# A nanobody against a Desulfovibrio anti-sigma factor antagonist

A tyrosine marked the binding site on this anti-sigma factor antagonist from Desulfovibrio. It stood on a strand near a phenylalanine and a histidine, offering a nanobody both a ring to lean on and a hydroxyl for hydrogen bonding. All structures and outcomes described here were computed, with no affinity measurements to support them.

Target sequence: MGTLTITRQATALIVQLYGELTLQTAPDFRKDIESAVNDNQTEYLVLDLSKVSFIDSSGIGMLVALKTQMTNRSISVFLLNPSEQARTTLQLVQLTSFFHILTGEDAMLTILPE

Starting nanobody: QVQLQESGGGLVQAGGSLRLSCAASGRTLGVIRMGWFRQAPGKEREFVAAVFLIFAKLYYADSVKGRFTISRDNAKNTVFLQMNSLKPEDTAVYYCAGTEEEGDPSDPDSYEYWGKGTQVTVSS

Modelled complex:
């Protein structure tokens, strides 16, 4: 089972993933994320990758499948603060432009209390 | 690729109210922020209000706080500006704006998509 933390704000589901996103961990992460989305009214899925220490092609494959599934349900998916390793891996497989990546400027502004 | 269409402008007496609508169409799934700007003759375009759609966070210019309310209809990709207690100095062309990119909500250069504008005239 992967380790994650779930936070909700308005219709956004914010999922912070911890550890590695690989062949061994991806199925549990996907299952937990899908369950959280199904349990609530969700328009936006924000995947906080700032604590993901390593991601490989299996992990990226899970993110692609998840985004495709959510897009079919009219749920917008964002990747928040991927590490340098994650960004490089996305670039190597030519999927950087497939994902909507946020660096945190607007997300920082909107997460903070008014 | 994203088209914005404003509606609801017109002529109203001071103290009155108007509600502007901005309908977004096209490839709207990636839009993260929408806002309203206004431009009076001879003046620069001025920030009015914005909403960060992901978290429904609202931003207002000081000159409109307490009088104007920005809101959205999630199901229809529509953003509204409810303008109450209107003053002659609110007279301007009001523009809807949107973006897929992070940036300063009050900076017009941070918005990629713009509507054609709708005239609001407040008579004394």
């Amino acid at each position: 089972m992967g380790t994650l933390t779930i936070t909700r704000q308005a219709t956004a589901l914010i999922v912070q993933l911890y550890g590695e996103l690989t062949l061994q961990t991806a199925p549990d992460f996907r299952k937990d994320i899908e369950s959280a989305v199904n349990d609530n009214q969700t328009e936006y899925l924000v995947l906080d990758l700032s604590k993901v220490s390593f991601i490989d092609s299996s992990g990226i494959g899970m993110l692609v499948a998840l985004k495709t599934q959510m897009t079919n349900r009219s749920i917008s998916v964002f990747l928040l603060n991927p590490s340098e390793q994650a960004r490089t891996t996305l670039q190597l497989v030519q999927l950087t432009s497939f994902f909507h990546i946020l660096t945190g400027e607007d997300a920082m502004l909107t997460i903070l209390p008014e | 690729q994203v088209q914005l269409q404003e509606s609801g402008g017109g002529l109203v007496q001071a103290g009155g109210s108007l509600r502007l609508s901005c309908a977004a169409s096209g490839r709207t799934l990636g839009v993260i922020r929408m806002g309203w700007f206004r431009q009076a003759p001879g003046k620069e375009r001025e920030f009015v209000a914005a909403v960060f759609l992901i978290f429904a966070k609202l931003y207002y210019a000081d000159s409109v706080k307490g009088r104007f309310t920005i809101s959205r209809d999630n199901a229809k990709n529509t953003v509204f500006l409810q303008m109450n207690s209107l003053k002659p100095e609110d007279t301007a062309v009001y523009y809807c704006a949107g973006t897929e990119e992070e940036g300063d909500p009050s900076d017009p250069d941070s918005y990629e998509y713009w509507g054609k504008g709708t005239q609001v005239t407040v008579s004394s």

Residues are numbered sequentially along each chain, not by an antibody scheme. Each step mutated the parent, meaning the best nanobody up to that point.

## The strand face and the Met108 helix of the target

Step 1 combined R33F in CDR1 with K57R in CDR2 and was predicted to improve binding. Arg33 had formed a salt bridge with target Asp106, whereas Phe33 lay against target Met108, a natural partner for an aromatic ring. Arg57 kept the lysine's salt bridge to target Glu114 and added a hydrogen bond to the Met108 backbone. Either mutation could have supplied the gain, and both were carried forward.

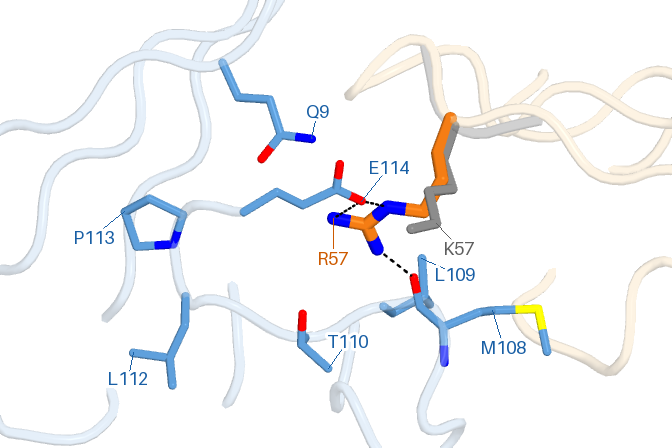
K57R near target Met108 and Glu114, with the old side chain gray, the new one orange and target residues blue. Here and below, any dashes link polar atoms that lie close in one sampled model; only those that persist from model to model count as bonds in the text.

In step 2, I32L in CDR1 proved inferior by the score and was dropped. Ile32 had rested on target Phe78. Leucine reached target His100 and Leu102 as well, but binder Arg57 lost its hydrogen bond to the Met108 backbone. The wider reach may have disturbed the fit elsewhere.

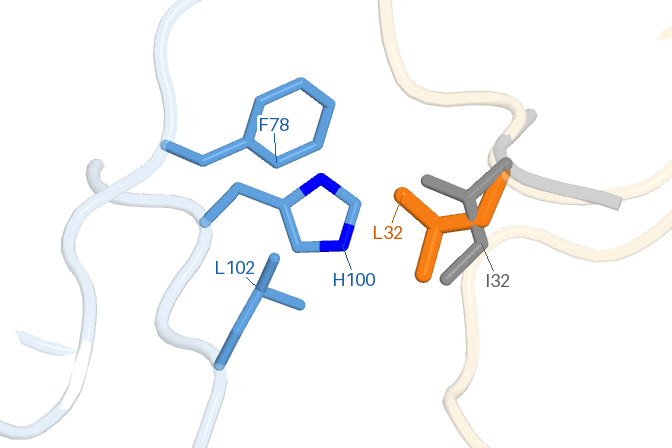
I32L with target Phe78, His100 and Leu102.

D109E in CDR3, step 3, left predicted binding essentially unchanged, and the parent stayed. Neither acid made a lasting contact with the target.

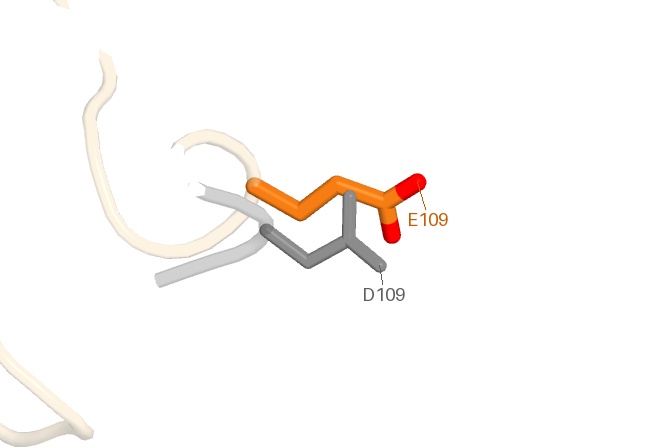
D109E, with no target residue near enough to be drawn.

Step 4 paired G30N in CDR1 with F55L in CDR2, and the result was superior by the score. Gly30 had only grazed target His100, while asparagine supplied a side chain to lie against it. Leu55 kept the phenylalanine's contact with target Gln9 but gave up Ala12 and Ile14, and binder Tyr59 left target Met108. The His100 contact may have outweighed these losses, though neither mutation was tested alone. Both entered the parent.

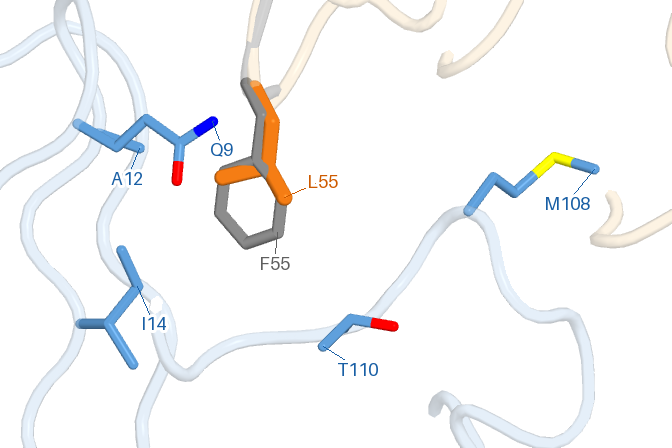
F55L with target Gln9, Ala12 and Ile14.

## CDR2 and CDR3 of the binder

F52L in CDR2 and E100D in CDR3, made together in step 5, were predicted to destabilize the complex and were discarded. Phe52 had covered target Met108 and Leu109, but the smaller leucine met Ile111 instead. Binder residue 100 kept its backbone hydrogen bond to target His100, which suggests, without proving, that losing the ring was the costlier change.

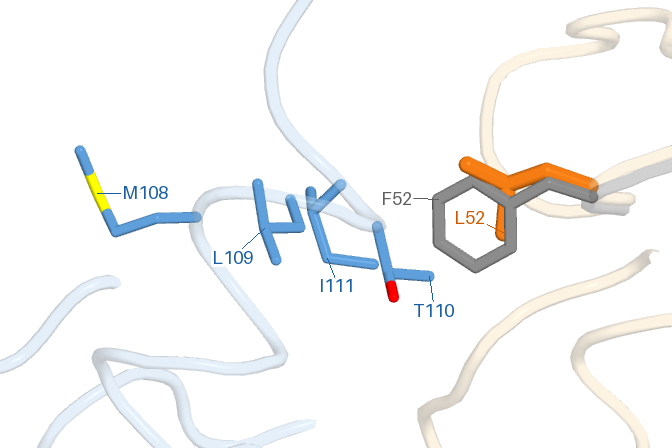
F52L with target Met108, Leu109 and Ile111.

Step 6, G103L in CDR3, was predicted to impair binding, so glycine remained. Its backbone had hydrogen-bonded to target Asp106, whereas leucine lost that bond and merely brushed target Leu109. Glycine's flexibility may have let the loop make the bond.

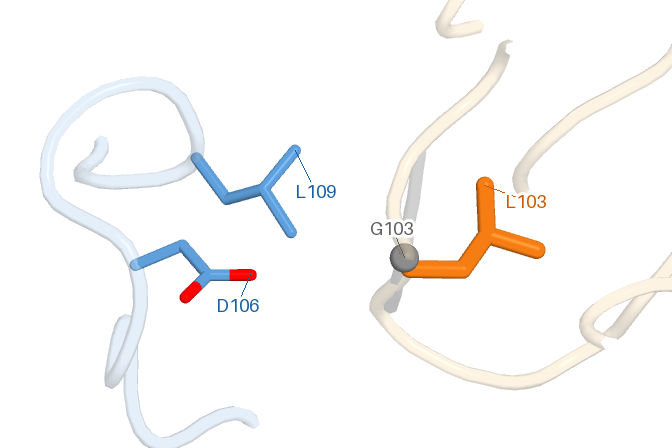
G103L with target Asp106 and Leu109.

With L55D and R57K, step 7 was far inferior by the score and was rejected. Asp55 still touched target Gln9, but placed a charge near nonpolar Ala12 and Ile14. In this parent, Arg57 had hydrogen-bonded to the backbone of target Ala107, Met108 and Thr110. Lysine, with fewer directions in which to donate bonds, held no stable contact, and binder Phe33 also left Met108. Either mutation could have been responsible.

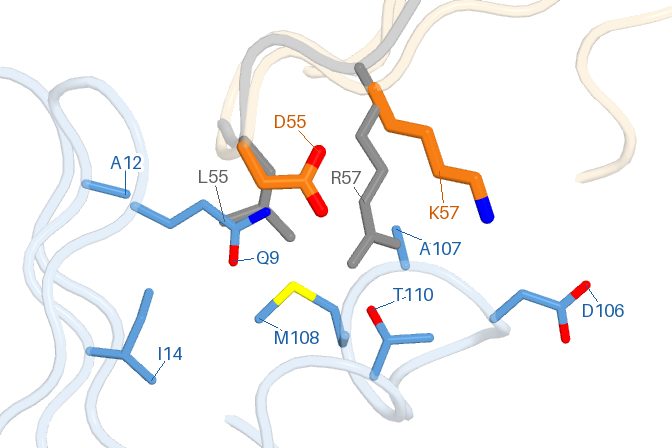
L55D and R57K with target Gln9, Ala107, Met108 and Thr110.

D104A in CDR3 made little difference to the score in step 8 and was not kept. The aspartate had scarcely reached target Met108, and alanine had no consistent partner. Framework Arg72 gained contact with target Tyr44, to no evident benefit.

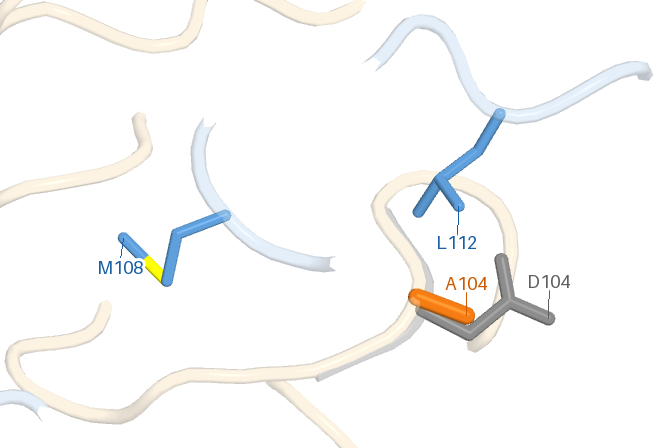
D104A with target Met108 and Leu112.

## Around target His100 and Tyr44

Step 9 introduced I32W and E102Y, which were predicted to impair binding severely and were set aside. The variant could not be placed reliably on the target. In the parent, Ile32 had touched target Phe78, while Glu102 of CDR3 lay against target Leu102 and hydrogen-bonded to Thr103 and the backbone of Thr103 and Gly104. Bulky rings might have disrupted either site.

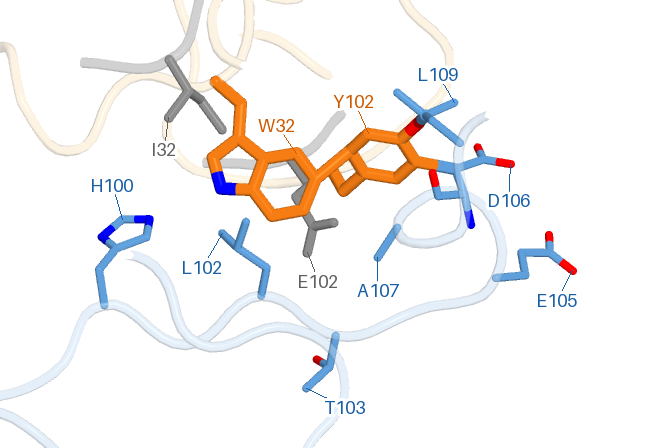
E102Y and I32W with target His100, Leu102 and Thr103.

The CDR2 pair F52I and L53E, step 10, came out far inferior by the score and was not adopted. Phe52 had lain on target Met108 and Leu109, and Leu53 had lightly touched Tyr44. No dependable binding mode emerged, so harm from removing the ring or adding a charge beside the tyrosine remained conjecture.

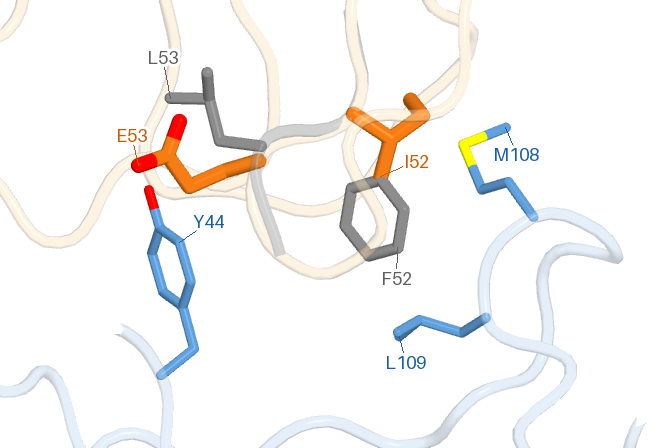
F52I and L53E, laid onto the parent's pose, with target Tyr44, Met108 and Leu109.

In step 11, N30D was predicted to stabilize the complex and joined the parent. Aspartate preserved the asparagine's packing against target His100 and added a hydrogen bond to it. The side chains are nearly identical in shape, so the gain probably came from the carboxylate, a strong acceptor for a histidine NH.

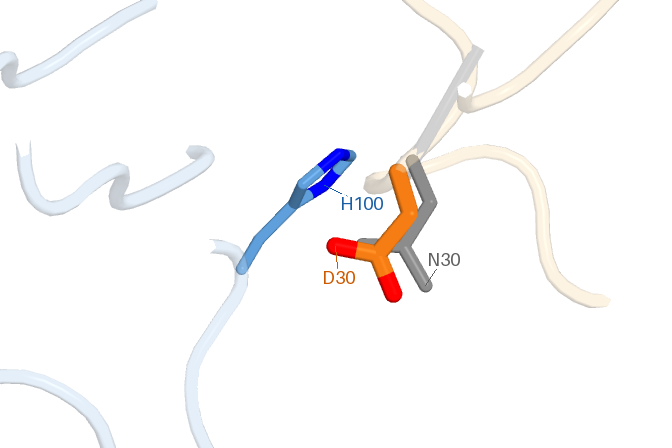
N30D with target His100.

Step 12 made I54F in CDR2, which was predicted to destabilize the complex greatly, and isoleucine was retained. Ile54 had sat against target Tyr44 and Phe78. The ring kept both and extended to target Ala12, Val46 and Leu102, while binder Arg57 gained target Thr110. However, framework Lys76 lost its hydrogen bond to the backbone of target Ser74. The contacts hardly explained so large a penalty, though the ring may have crowded the site.

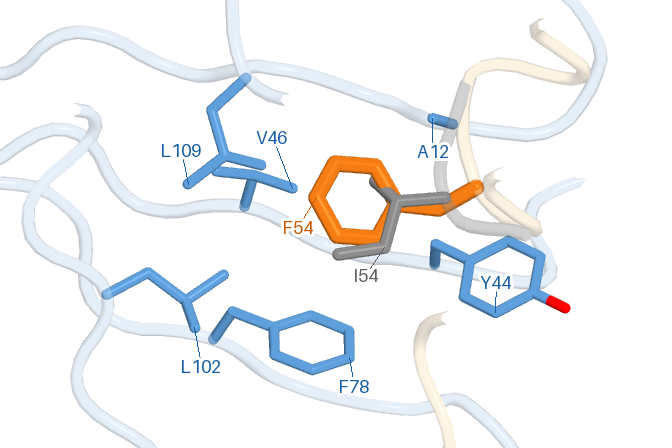
I54F with target Ala12, Tyr44, Val46, Phe78 and Leu102.

## The binder's loops around target Phe78 and Gln9

For I32E with L55S in step 13, binding was predicted to be greatly impaired, and the parent stood. The nanobody shifted on the target. Glu32 left Phe78 to hydrogen-bond with target His100 and Thr110, while Ser55 left Gln9 for the target's Leu109 to Leu112 stretch. Binder Leu29, Phe52 and Glu102 lost their packing on target Ser74, Met108 and Leu102, respectively. New polar bonds apparently could not repay the lost fit.

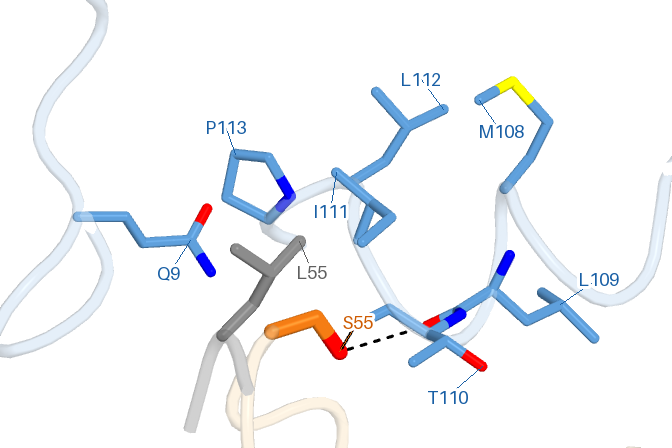
L55S with target Gln9, Leu109, Thr110, Ile111 and Leu112.

Step 14, I54V with R57F, was far inferior by the score and was discarded. Ile54 had bridged target Tyr44 and Phe78, whereas Arg57 in this parent only skimmed target Gln9 and Leu112. With no trustworthy placement for the variant, neither the shorter valine nor the lost charge could be singled out.

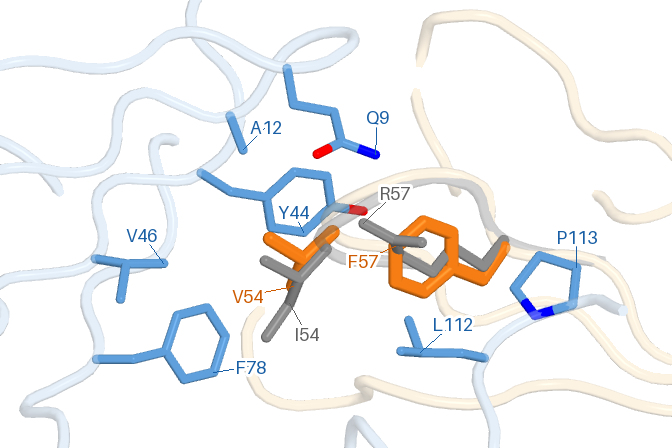
R57F and I54V, laid onto the parent's pose, with target Gln9, Tyr44, Phe78 and Leu112.

F33P and L58N, in step 15, were predicted to destabilize the complex sharply and were rejected. Neither Phe33 nor Leu58 held a persistent target contact in the parent, yet the variant's position became uncertain. Contacts did not explain this, although proline may have distorted the CDR1 backbone.

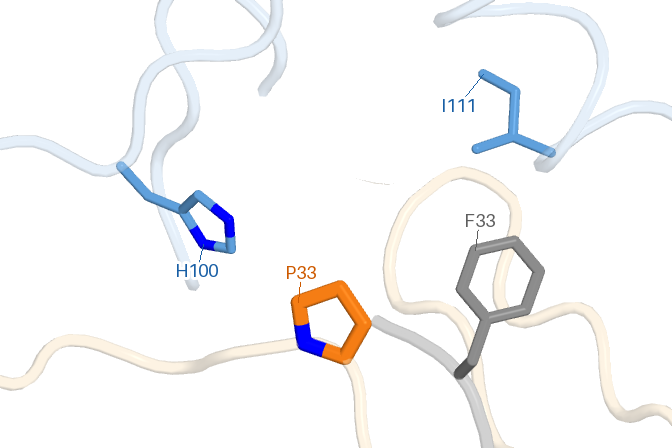
F33P with target His100 and Ile111.

In step 16, L53W and L55M gave a variant far inferior by the score, and both leucines stayed. Trp53 kept the contact with target Tyr44 and added a hydrogen bond, while Met55 exchanged target Gln9 for Ala12 and Ile14. Meanwhile, binder Asp30 lost target His100, and framework Arg72 lost its salt bridge to target Glu43. Local gains seem to have come at the expense of neighboring polar contacts.

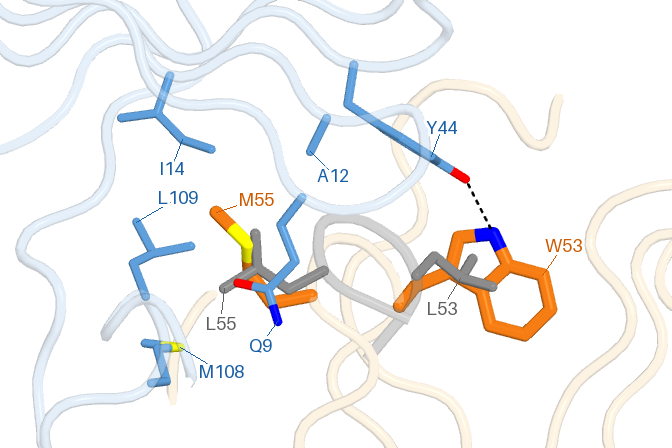
L55M and L53W with target Gln9, Ala12, Ile14 and Tyr44.

Step 17 joined I32Q to P105R in CDR3, a pair predicted to impair binding heavily and not kept. Ile32 had touched target Phe78, while Pro105 had no regular partner. The variant yielded no credible pose. A polar amide may have suited Phe78 poorly, or CDR3 may have needed the proline's rigidity.

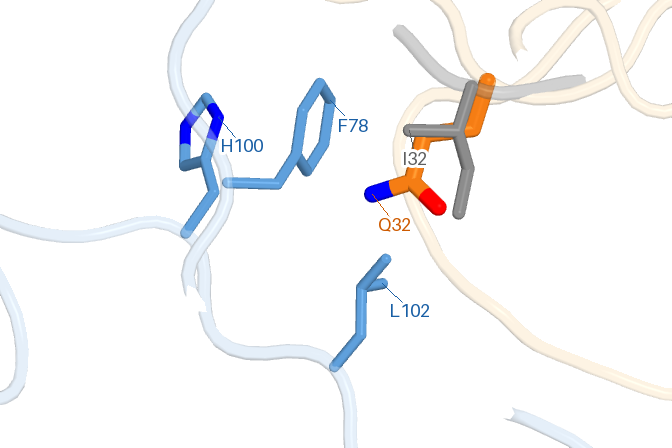
I32Q with target Phe78, His100 and Leu102.

## The assembled interface

The best design was the parent from step 11, carrying G30D, R33F, F55L and K57R. It was far superior to the start by the score, and its interface was modelled with confidence.

Final nanobody: QVQLQESGGGLVQAGGSLRLSCAASGRTLDVIFMGWFRQAPGKEREFVAAVFLILARLYYADSVKGRFTISRDNAKNTVFLQMNSLKPEDTAVYYCAGTEEEGDPSDPDSYEYWGKGTQVTVSS

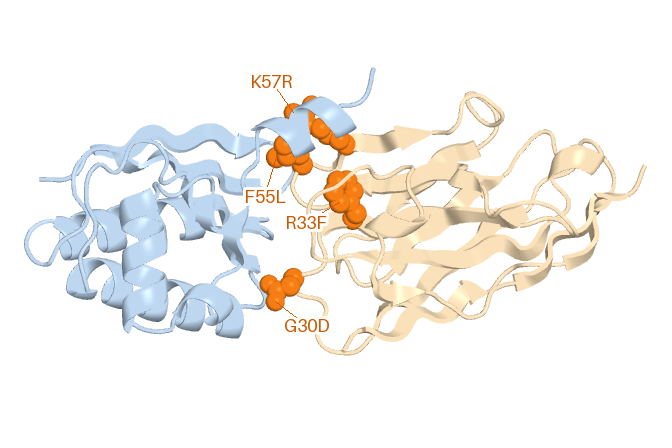
The whole final complex, with the target pale blue, the binder pale orange and the side chains that differ from the start as orange spheres.

The predictions favored moderately sized hydrophobic side chains on the target's strands: binder Ile32 on Phe78, Ile54 between Tyr44 and Phe78, Leu53 on Tyr44 and Leu55 on Gln9. Binder Phe52 supplied a ring for target Met108. Phe33 and Arg57 were favored as a pair, though neither held a firm contact in the final model.

The preferred polar contacts included a short acid at binder position 30 for target His100, and Glu102 for target Thr103 and Gly104. The backbones of binder Leu29 and Glu100 bonded to target Ser76 and His100, respectively. In the framework, Arg72 paired with target Glu43, and Lys76 bonded to target Ser76 and nearby backbone.

The predictions argued against leucine at binder positions 32 and 103 and phenylalanine at 54. Less directly, since they were tested in pairs, they disfavored polar residues at 32, 53 or 55, tryptophan at 32 or 53, proline at 33, and replacing Phe52, Arg57 or Glu102. Extra contacts at one position were a poor guide when established contacts elsewhere gave way.